# Binding a helical face of cobalamin adenosyltransferase

This site on cobalamin adenosyltransferase from Thermoflexus poses a mixed chemical problem. Its helices and an adjoining loop expose alanines, leucines and aromatic rings among arginines and acidic residues, so a binder must cover nonpolar surface while accommodating nearby charges. All structures and binding effects here are computed by a model, and none is measured.

Target sequence: MSEQQWDEIPSDLNPHLPMGAPSGGSTSSVDPLIELNAWLGFARACAHSARVQAILLTLQTDLRLLLAHRKDPERFPALSEERVHWLEETREQMEQALPPGFQSPELPGETVSGSILDLASAVAGRARDHQRVEGMDETKTAAQGYLDRLPGMLSALARYEEFLAGAPPA

Starting minibinder, 84 residues: SSISIEDILFSKENIKLLLKLAKEDPVAVARILEYQFKAQEGFPEEDRKKNKEIIIKILEEMKKNANEKDQKFIEKTIERIKSQ

Predicted starting complex, target first:
Amino acid sequence: MSEQQWDEIPSDLNPHLPMGAPSGGSTSSVDPLIELNAWLGFARACAHSARVQAILLTLQTDLRLLLAHRKDPERFPALSEERVHWLEETREQMEQALPPGFQSPELPGETVSGSILDLASAVAGRARDHQRVEGMDETKTAAQGYLDRLPGMLSALARYEEFLAGAPPA
Amino acid sequence: SSISIEDILFSKENIKLLLKLAKEDPVAVARILEYQFKAQEGFPEEDRKKNKEIIIKILEEMKKNANEKDQKFIEKTIERIKSQ
């Protein structure tokens, strides 16, 4: 058992052999915003708070508008700065709703809702980074500002949902 | 036929979910709706008028099931939107 597992893997890791199907690089990967929207839907279905559910639905709607604008900018307007303002105000309010001294778990995995939201935050970070590469000529837009703030928003929702799930004194 | 701004923002399913959530937290939903209204300043006028009417209709429906304090909050939200 000790050494056989290493000897059984080397051919798949040989850097001189072509990998099988691509790992989903830039040419064949699913749009990170489409993936994110699916995770937000799952998080909304699992969320404990109606407020968090309403926020998640709104985030999903904003992402749909962003995607629609990318495909047809003459029919669908770009996100406005008001959406960025709402995102920032809402994040701040969710953070302020936590009691002083609340300690979040060290690792995702303590609750379903918090874990999905932490995963969604990571996916949102990837979407932000992907947008920056494709939009190098557009360094400051409301859409970029929205995506820049989205991981922090989802992290704040995760902490709030963890608080709700684990708030009992004992 | 073709998808509209209304279909994205206020589909039948989205409205149903917003009204369901508003039974538990009408203030949070009212704030979401007011921000949606403010975000439409750059939209075509036809879409702005249609969406304004939808937002007010949702707020009025939410008010029916809200307690007195929340009804007052929703009424002020409606007033701000109508003044625009």

The binder's N-terminus and first helix lie by target Leu65 and Phe76, its second helix runs along Ala50 to Leu57, and its third reaches Arg83 and Trp86. Each trial mutates the incumbent, the best design so far, and is compared with it.

## The helical contacts and their edges

Trial 1 changes leucine 18 to proline and alanine 39 to threonine, and computed binding drops sharply. Binder Leu18 rests on target Leu57, and Ala39 on target Arg83. The variant has no reliable pose. Proline may break the second helix, or threonine may crowd Arg83.

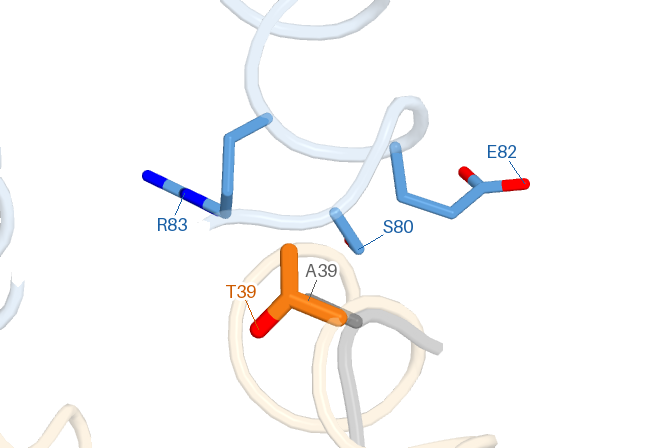
Alanine 39 to threonine, overlaid on the earlier pose near target Ser80, Glu82 and Arg83, with the old side chain gray, the new one orange and target residues blue. Here and below, any dashes link polar atoms that lie close in one sampled model; the text follows the consensus of the predictions, so the two can differ.

Trial 2, isoleucine 8 to threonine with leucine 18 to isoleucine, underperforms badly in silico. In the incumbent, Ile8 nestles against target Arg64, Leu65 and Phe76, but the variant cannot be placed with confidence. Threonine plausibly offers that patch too little nonpolar surface, while isoleucine's branching could spoil the fit to target Leu57.

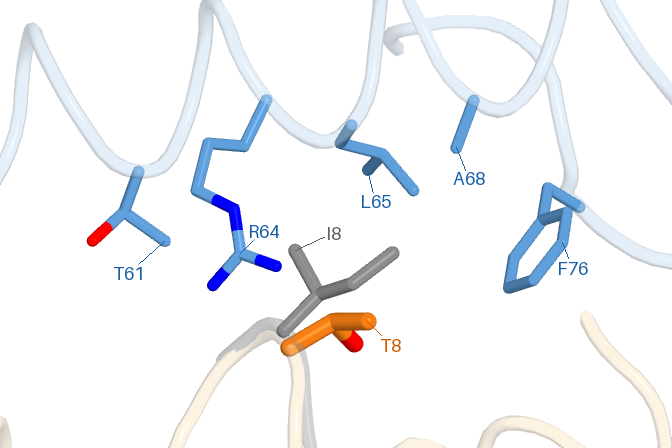
Isoleucine 8 to threonine, superimposed on the earlier pose by target Arg64, Leu65 and Phe76.

Trial 3 takes serine 2 to lysine and leucine 21 to valine, and is expected to be a much weaker binder. Leu21 spans target Ala50, Gln53 and Ala54, whereas the shorter valine reaches only the alanines. Ser2 grazes target Arg75, and lysine presses a like charge against it. Either lost packing or repulsion could be responsible.

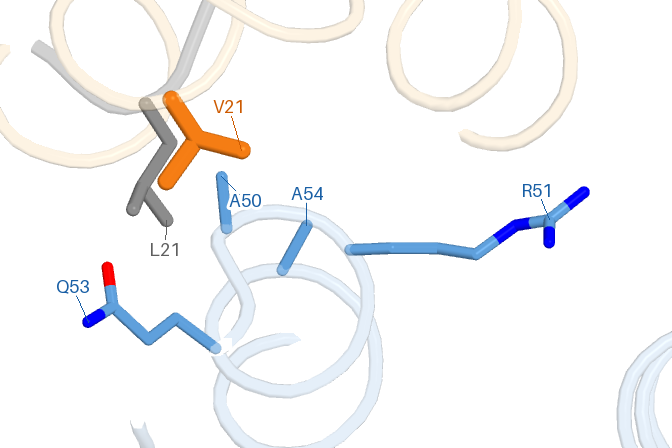
Leucine 21 to valine beside target Ala50, Gln53 and Ala54.

Trial 4 combines leucine 17 to proline, leucine 18 to isoleucine, leucine 21 to histidine and glutamate 24 to aspartate. Computed binding falls steeply. The original residues line the second helix, covering target Ala50, Gln53, Ala54 and Leu57. No dependable pose remains, perhaps because proline distorts the helix or histidine is too polar for the alanines.

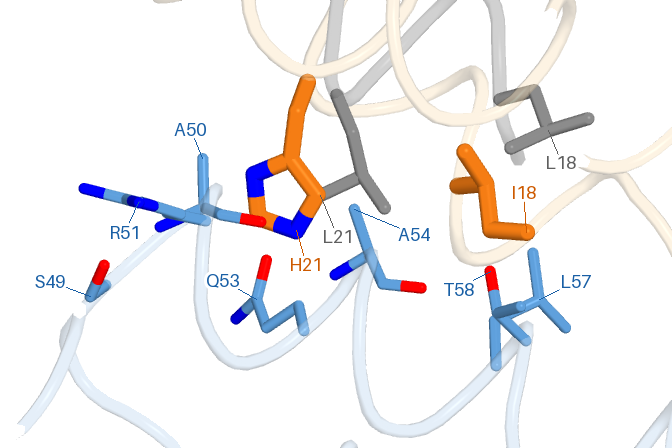
Leucine 21 to histidine and leucine 18 to isoleucine, laid over the earlier pose along target Ala50, Gln53, Ala54 and Leu57.

With serine 2 to asparagine and aspartate 25 to asparagine, trial 5 does far worse in silico. These loop residues only brush target Arg75 and Arg51, respectively, yet the variant's placement is uncertain. Losing a negative charge near Arg51 may matter, but such faint contacts do not explain so large a loss.

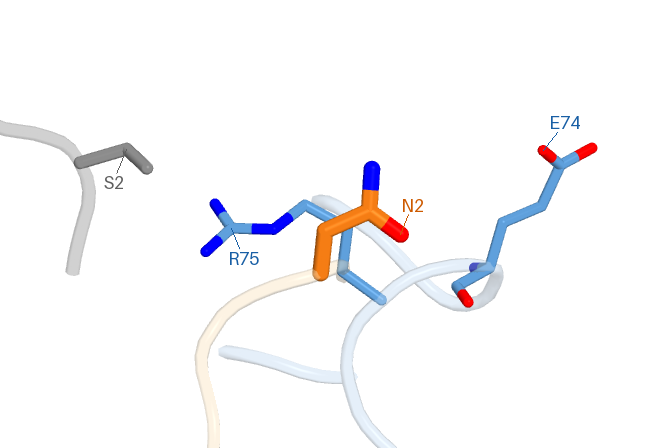
Serine 2 to asparagine, overlaid on the earlier pose near target Glu74 and Arg75.

Trial 6 changes leucine 9 to asparagine and lysine 38 to tyrosine, giving a much weaker predicted binder. Leu9 skims target Thr61, and Lys38 lies against target Glu82. The model finds no convincing pose. Asparagine could destabilize the first helix, and tyrosine removes a positive charge beside an acid.

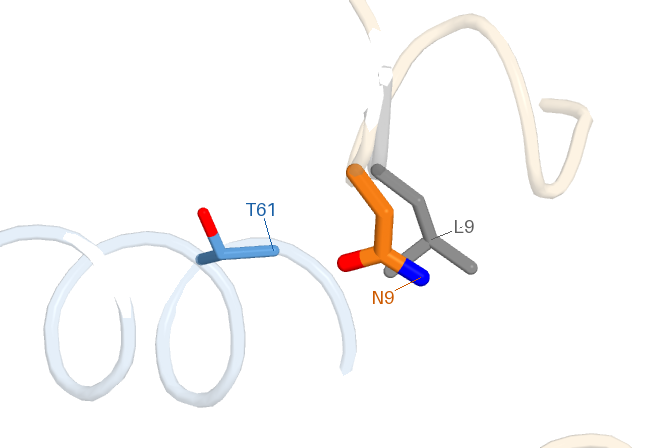
Leucine 9 to asparagine, superimposed on the earlier pose near target Thr61.

In trial 7, lysine 20 to arginine and aspartate 25 to glutamate, computed binding goes up. Lys20 has no lasting target contact, and arginine just reaches target Gln53. Glu25 settles against target Ala50 and Arg51, where aspartate made only glancing contact with the arginine, so the extra methylene probably supplies useful reach. Elsewhere, binder Arg31 gains a salt bridge to target Glu89, and Tyr35 packs against that glutamate. Both mutations enter the new incumbent, their separate contributions unknown.

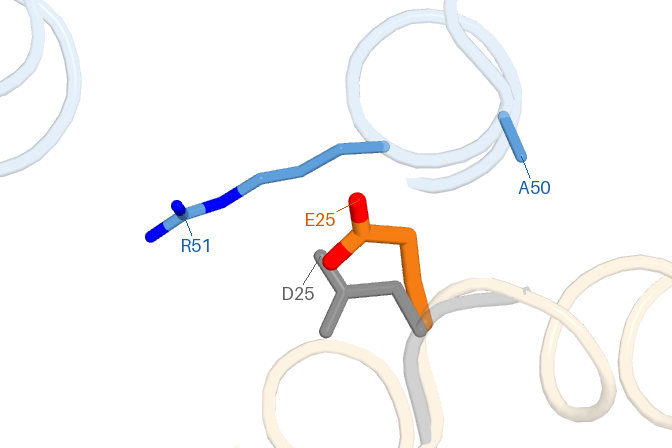
Aspartate 25 to glutamate by target Ala50 and Arg51, with the old binder laid onto the new pose.

## Around Trp86 and the alanine patch

Trial 8 makes the mutations serine 2 to lysine, isoleucine 5 to methionine, arginine 31 to tyrosine and lysine 38 to arginine. Computed binding is about level, so the incumbent stays. Met5 retains isoleucine's contacts with target Phe76 and Pro77, and Arg38 preserves lysine's salt bridge to target Glu82. Tyr31 trades the Glu89 salt bridge for a hydrogen bond and rests on target Trp86 and Gln93, while binder Tyr35 loses its packing on Glu89. Lys2 again sits near target Arg75, this time without a net penalty, which hints that valine was the greater problem in trial 3.

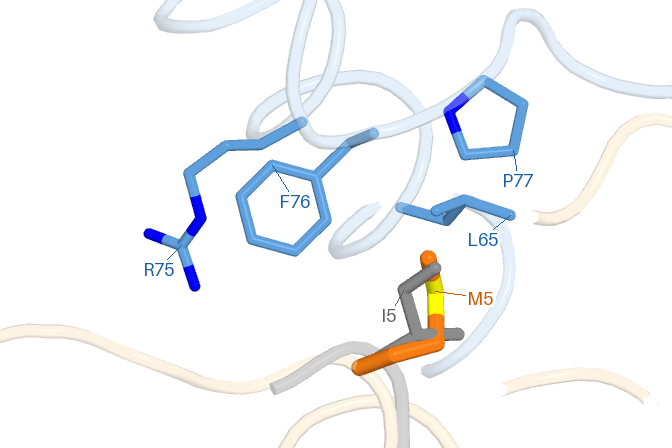
Isoleucine 5 to methionine beside target Leu65, Phe76 and Pro77.

Trial 9, lysine 12 to arginine with isoleucine 32 to glutamine, is expected to bind far more weakly. Lys12 has no regular partner on the target, whereas Ile32 fits against target Ala54, Thr58 and Trp86. The variant's pose is unreliable, and a polar amide in that largely nonpolar space is the likelier cause.

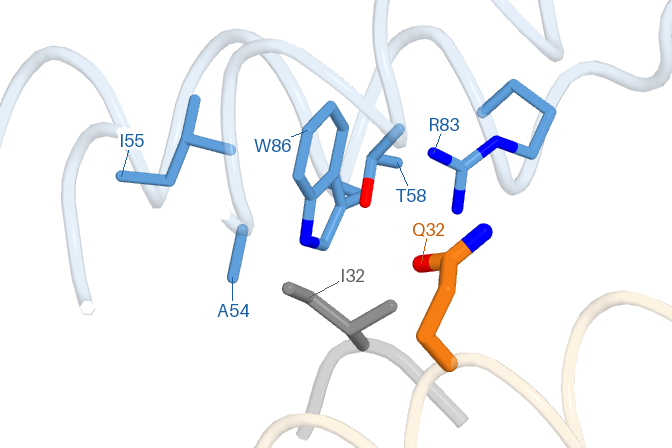
Isoleucine 32 to glutamine among target Ala54, Thr58 and Trp86.

Trial 10 brings phenylalanine 10 to leucine, leucine 21 to tyrosine, glutamate 25 to leucine and lysine 38 to threonine. It underperforms by a wide margin in silico, and no trustworthy pose emerges. Phe10 makes no steady target contact, but tyrosine may be too bulky for target Ala50 and Ala54. The other mutations remove charges that complement target Arg51 and Glu82.

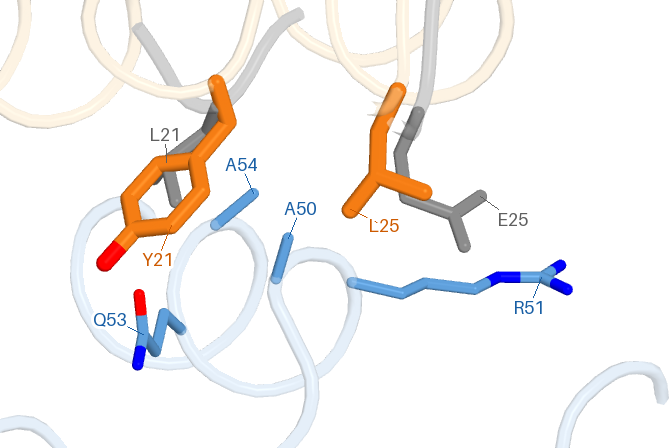
Leucine 21 to tyrosine and glutamate 25 to leucine, overlaid on the earlier pose by target Ala50, Arg51 and Ala54.

Trial 11 changes serine 1 to glutamine, glutamate 13 to asparagine, leucine 21 to isoleucine and glutamate 25 to lysine. Computed binding goes far down. Ser1 and Glu13 hold no persistent target contacts, and the variant has no secure placement. Isoleucine may fit the target's alanines less well than leucine, and Lys25 would face the like charge of target Arg51.

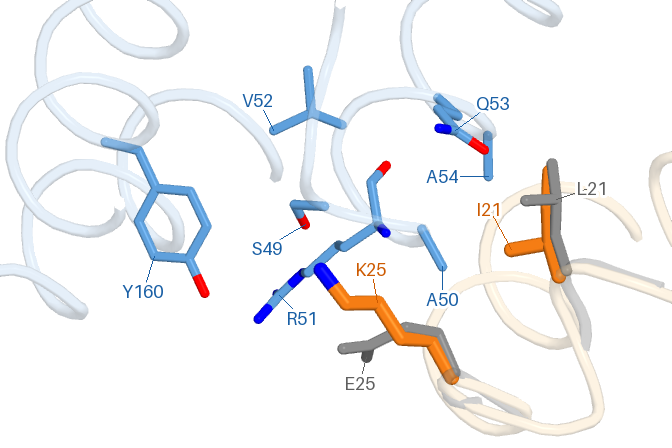
Leucine 21 to isoleucine and glutamate 25 to lysine, laid over the earlier pose near target Ala50, Arg51 and Ala54.

For trial 12, lysine 12 to arginine and tyrosine 35 to leucine, the prediction is much weaker binding. Tyr35 lies against target His85, Trp86 and Glu89 and hydrogen-bonds to the glutamate. Leucine touches Arg83 and Trp86 but cannot make that bond. The binder shifts, drawing Ile5 off target Pro77 and Ile32 off Trp86. Position 12 stays clear of the target, so losing the tyrosine probably matters more.

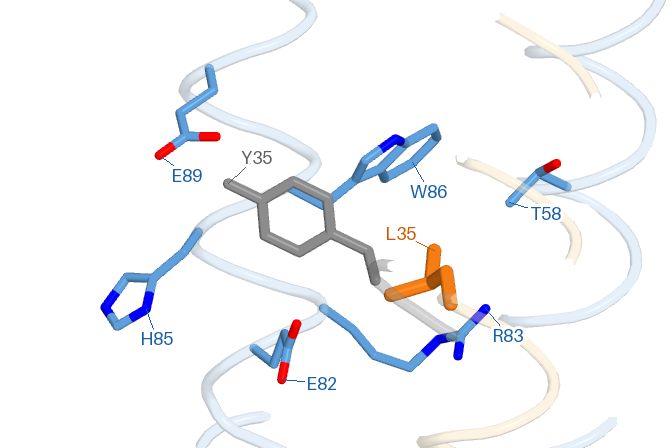
Tyrosine 35 to leucine near target Arg83, His85, Trp86 and Glu89.

Trial 13 joins serine 11 to glycine, leucine 21 to methionine, glutamate 24 to valine and glutamate 25 to glutamine, and falls far behind in silico. Ser11 makes no stable target contact, while the others cover the patch around target Ala50. With no credible pose, the cause is unclear, though Leu21 and the acid beside target Arg51 are again lost together.

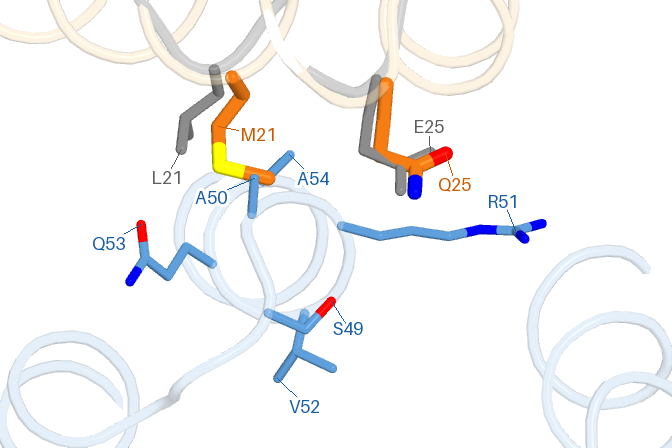
Leucine 21 to methionine and glutamate 25 to glutamine, superimposed on the earlier pose by target Ala50, Arg51 and Gln53.

## The arginine rim

Trial 14 changes isoleucine 3 to glutamate, serine 4 to threonine, leucine 17 to tyrosine and isoleucine 32 to valine. It is expected to be a stronger binder. Glu3 keeps the backbone hydrogen bond to target Arg75 and adds a salt bridge to Arg64. Thr4, like serine, only skirts target Arg75 and Phe76. Tyr17 retains leucine's contact with target Leu57, extends over Gln53 and Arg44, and hydrogen-bonds to Arg44. Val32 stays on target Ala54 but gives up Thr58 and Trp86.

Nearby, binder Leu9 meets target Leu65, Asn14 meets Leu57, and Tyr35 moves from His85 toward Thr58. Binder Ile5 leaves target Pro77, and Arg31 loses its bridge to Glu89. The new bonds to arginines plausibly drive the gain, although no mutation is tested alone. All four carry forward.

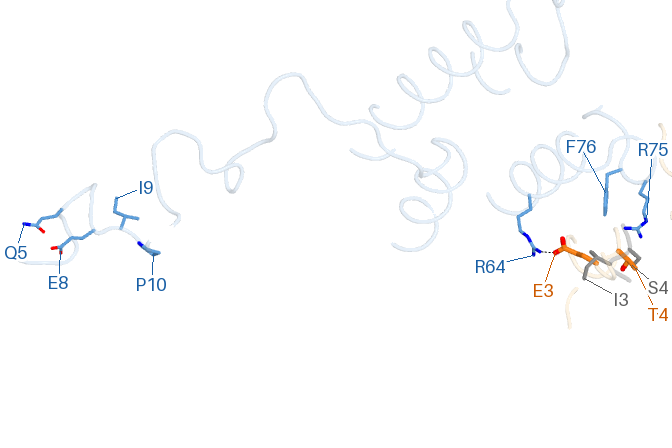
Isoleucine 3 to glutamate and serine 4 to threonine near target Arg64, Arg75 and Phe76.

Trial 15, tyrosine 35 to glutamine with glutamine 40 to aspartate, sends computed binding sharply down. The incumbent's Tyr35 now packs against target Thr58, Asp62, Arg83 and Trp86, hydrogen-bonding to Asp62 and Arg83. Glutamine keeps only Trp86, and Asp40 loses Gln40's light touch on Arg83. Binder Phe43 gains target Leu65, but Leu9 loses it, and Gln36 no longer bonds to Arg83. Together with trial 12, this suggests that position 35 needs both ring and hydroxyl.

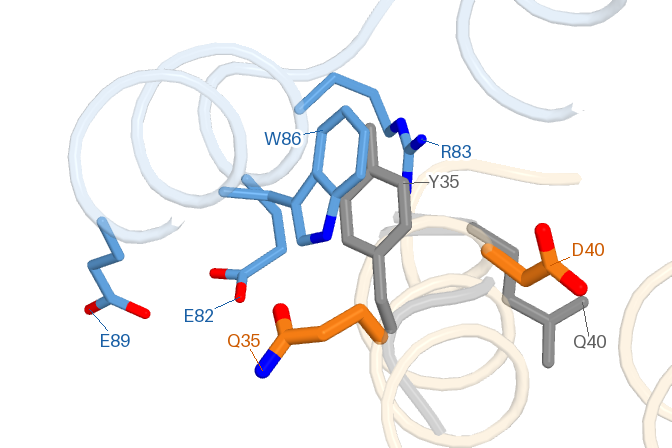
Tyrosine 35 to glutamine and glutamine 40 to aspartate by target Glu82, Arg83 and Trp86, with the old binder laid onto the new pose.

## What the site favors

The best design comes from trial 14. It carries Glu3, Thr4, Tyr17, Arg20, Glu25 and Val32, has a confidently modelled interface, and far outperforms the start in silico.

Final sequence: SSETIEDILFSKENIKYLLRLAKEEPVAVARVLEYQFKAQEGFPEEDRKKNKEIIIKILEEMKKNANEKDQKFIEKTIERIKSQ

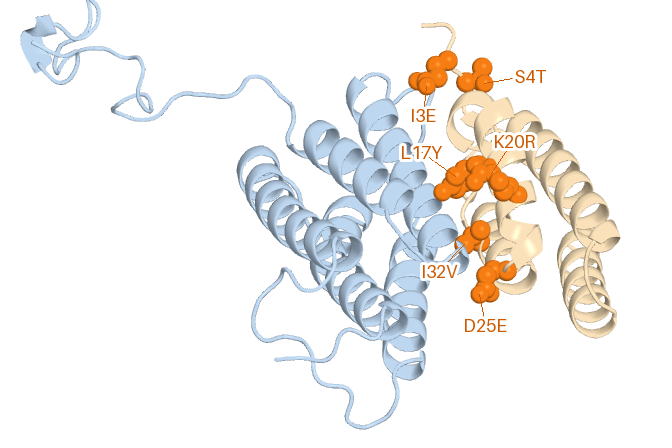
The final complex, with the target pale blue, the binder pale orange and side chains that differ from the start as orange spheres.

The predictions favor a nonpolar center, though every inference rests on combined mutations. They support binder Ile8 against target Leu65 and Phe76, Leu18 against Leu57, Leu21 over Ala50 and Ala54, and valine or isoleucine at 32. Tyrosines suit places where packing and hydrogen bonding coincide, with binder position 35 by target Asp62, Arg83 and Trp86, and position 17 by Arg44 and Leu57.

At the rim, the predictions favor glutamates at binder positions 3 and 25, facing target Arg64 and Arg51, and lysine or arginine at 38, facing Glu82. They argue against prolines in the second helix, polar residues at 8 or 32, losing the acid at 25, and replacing Leu21 or Tyr35.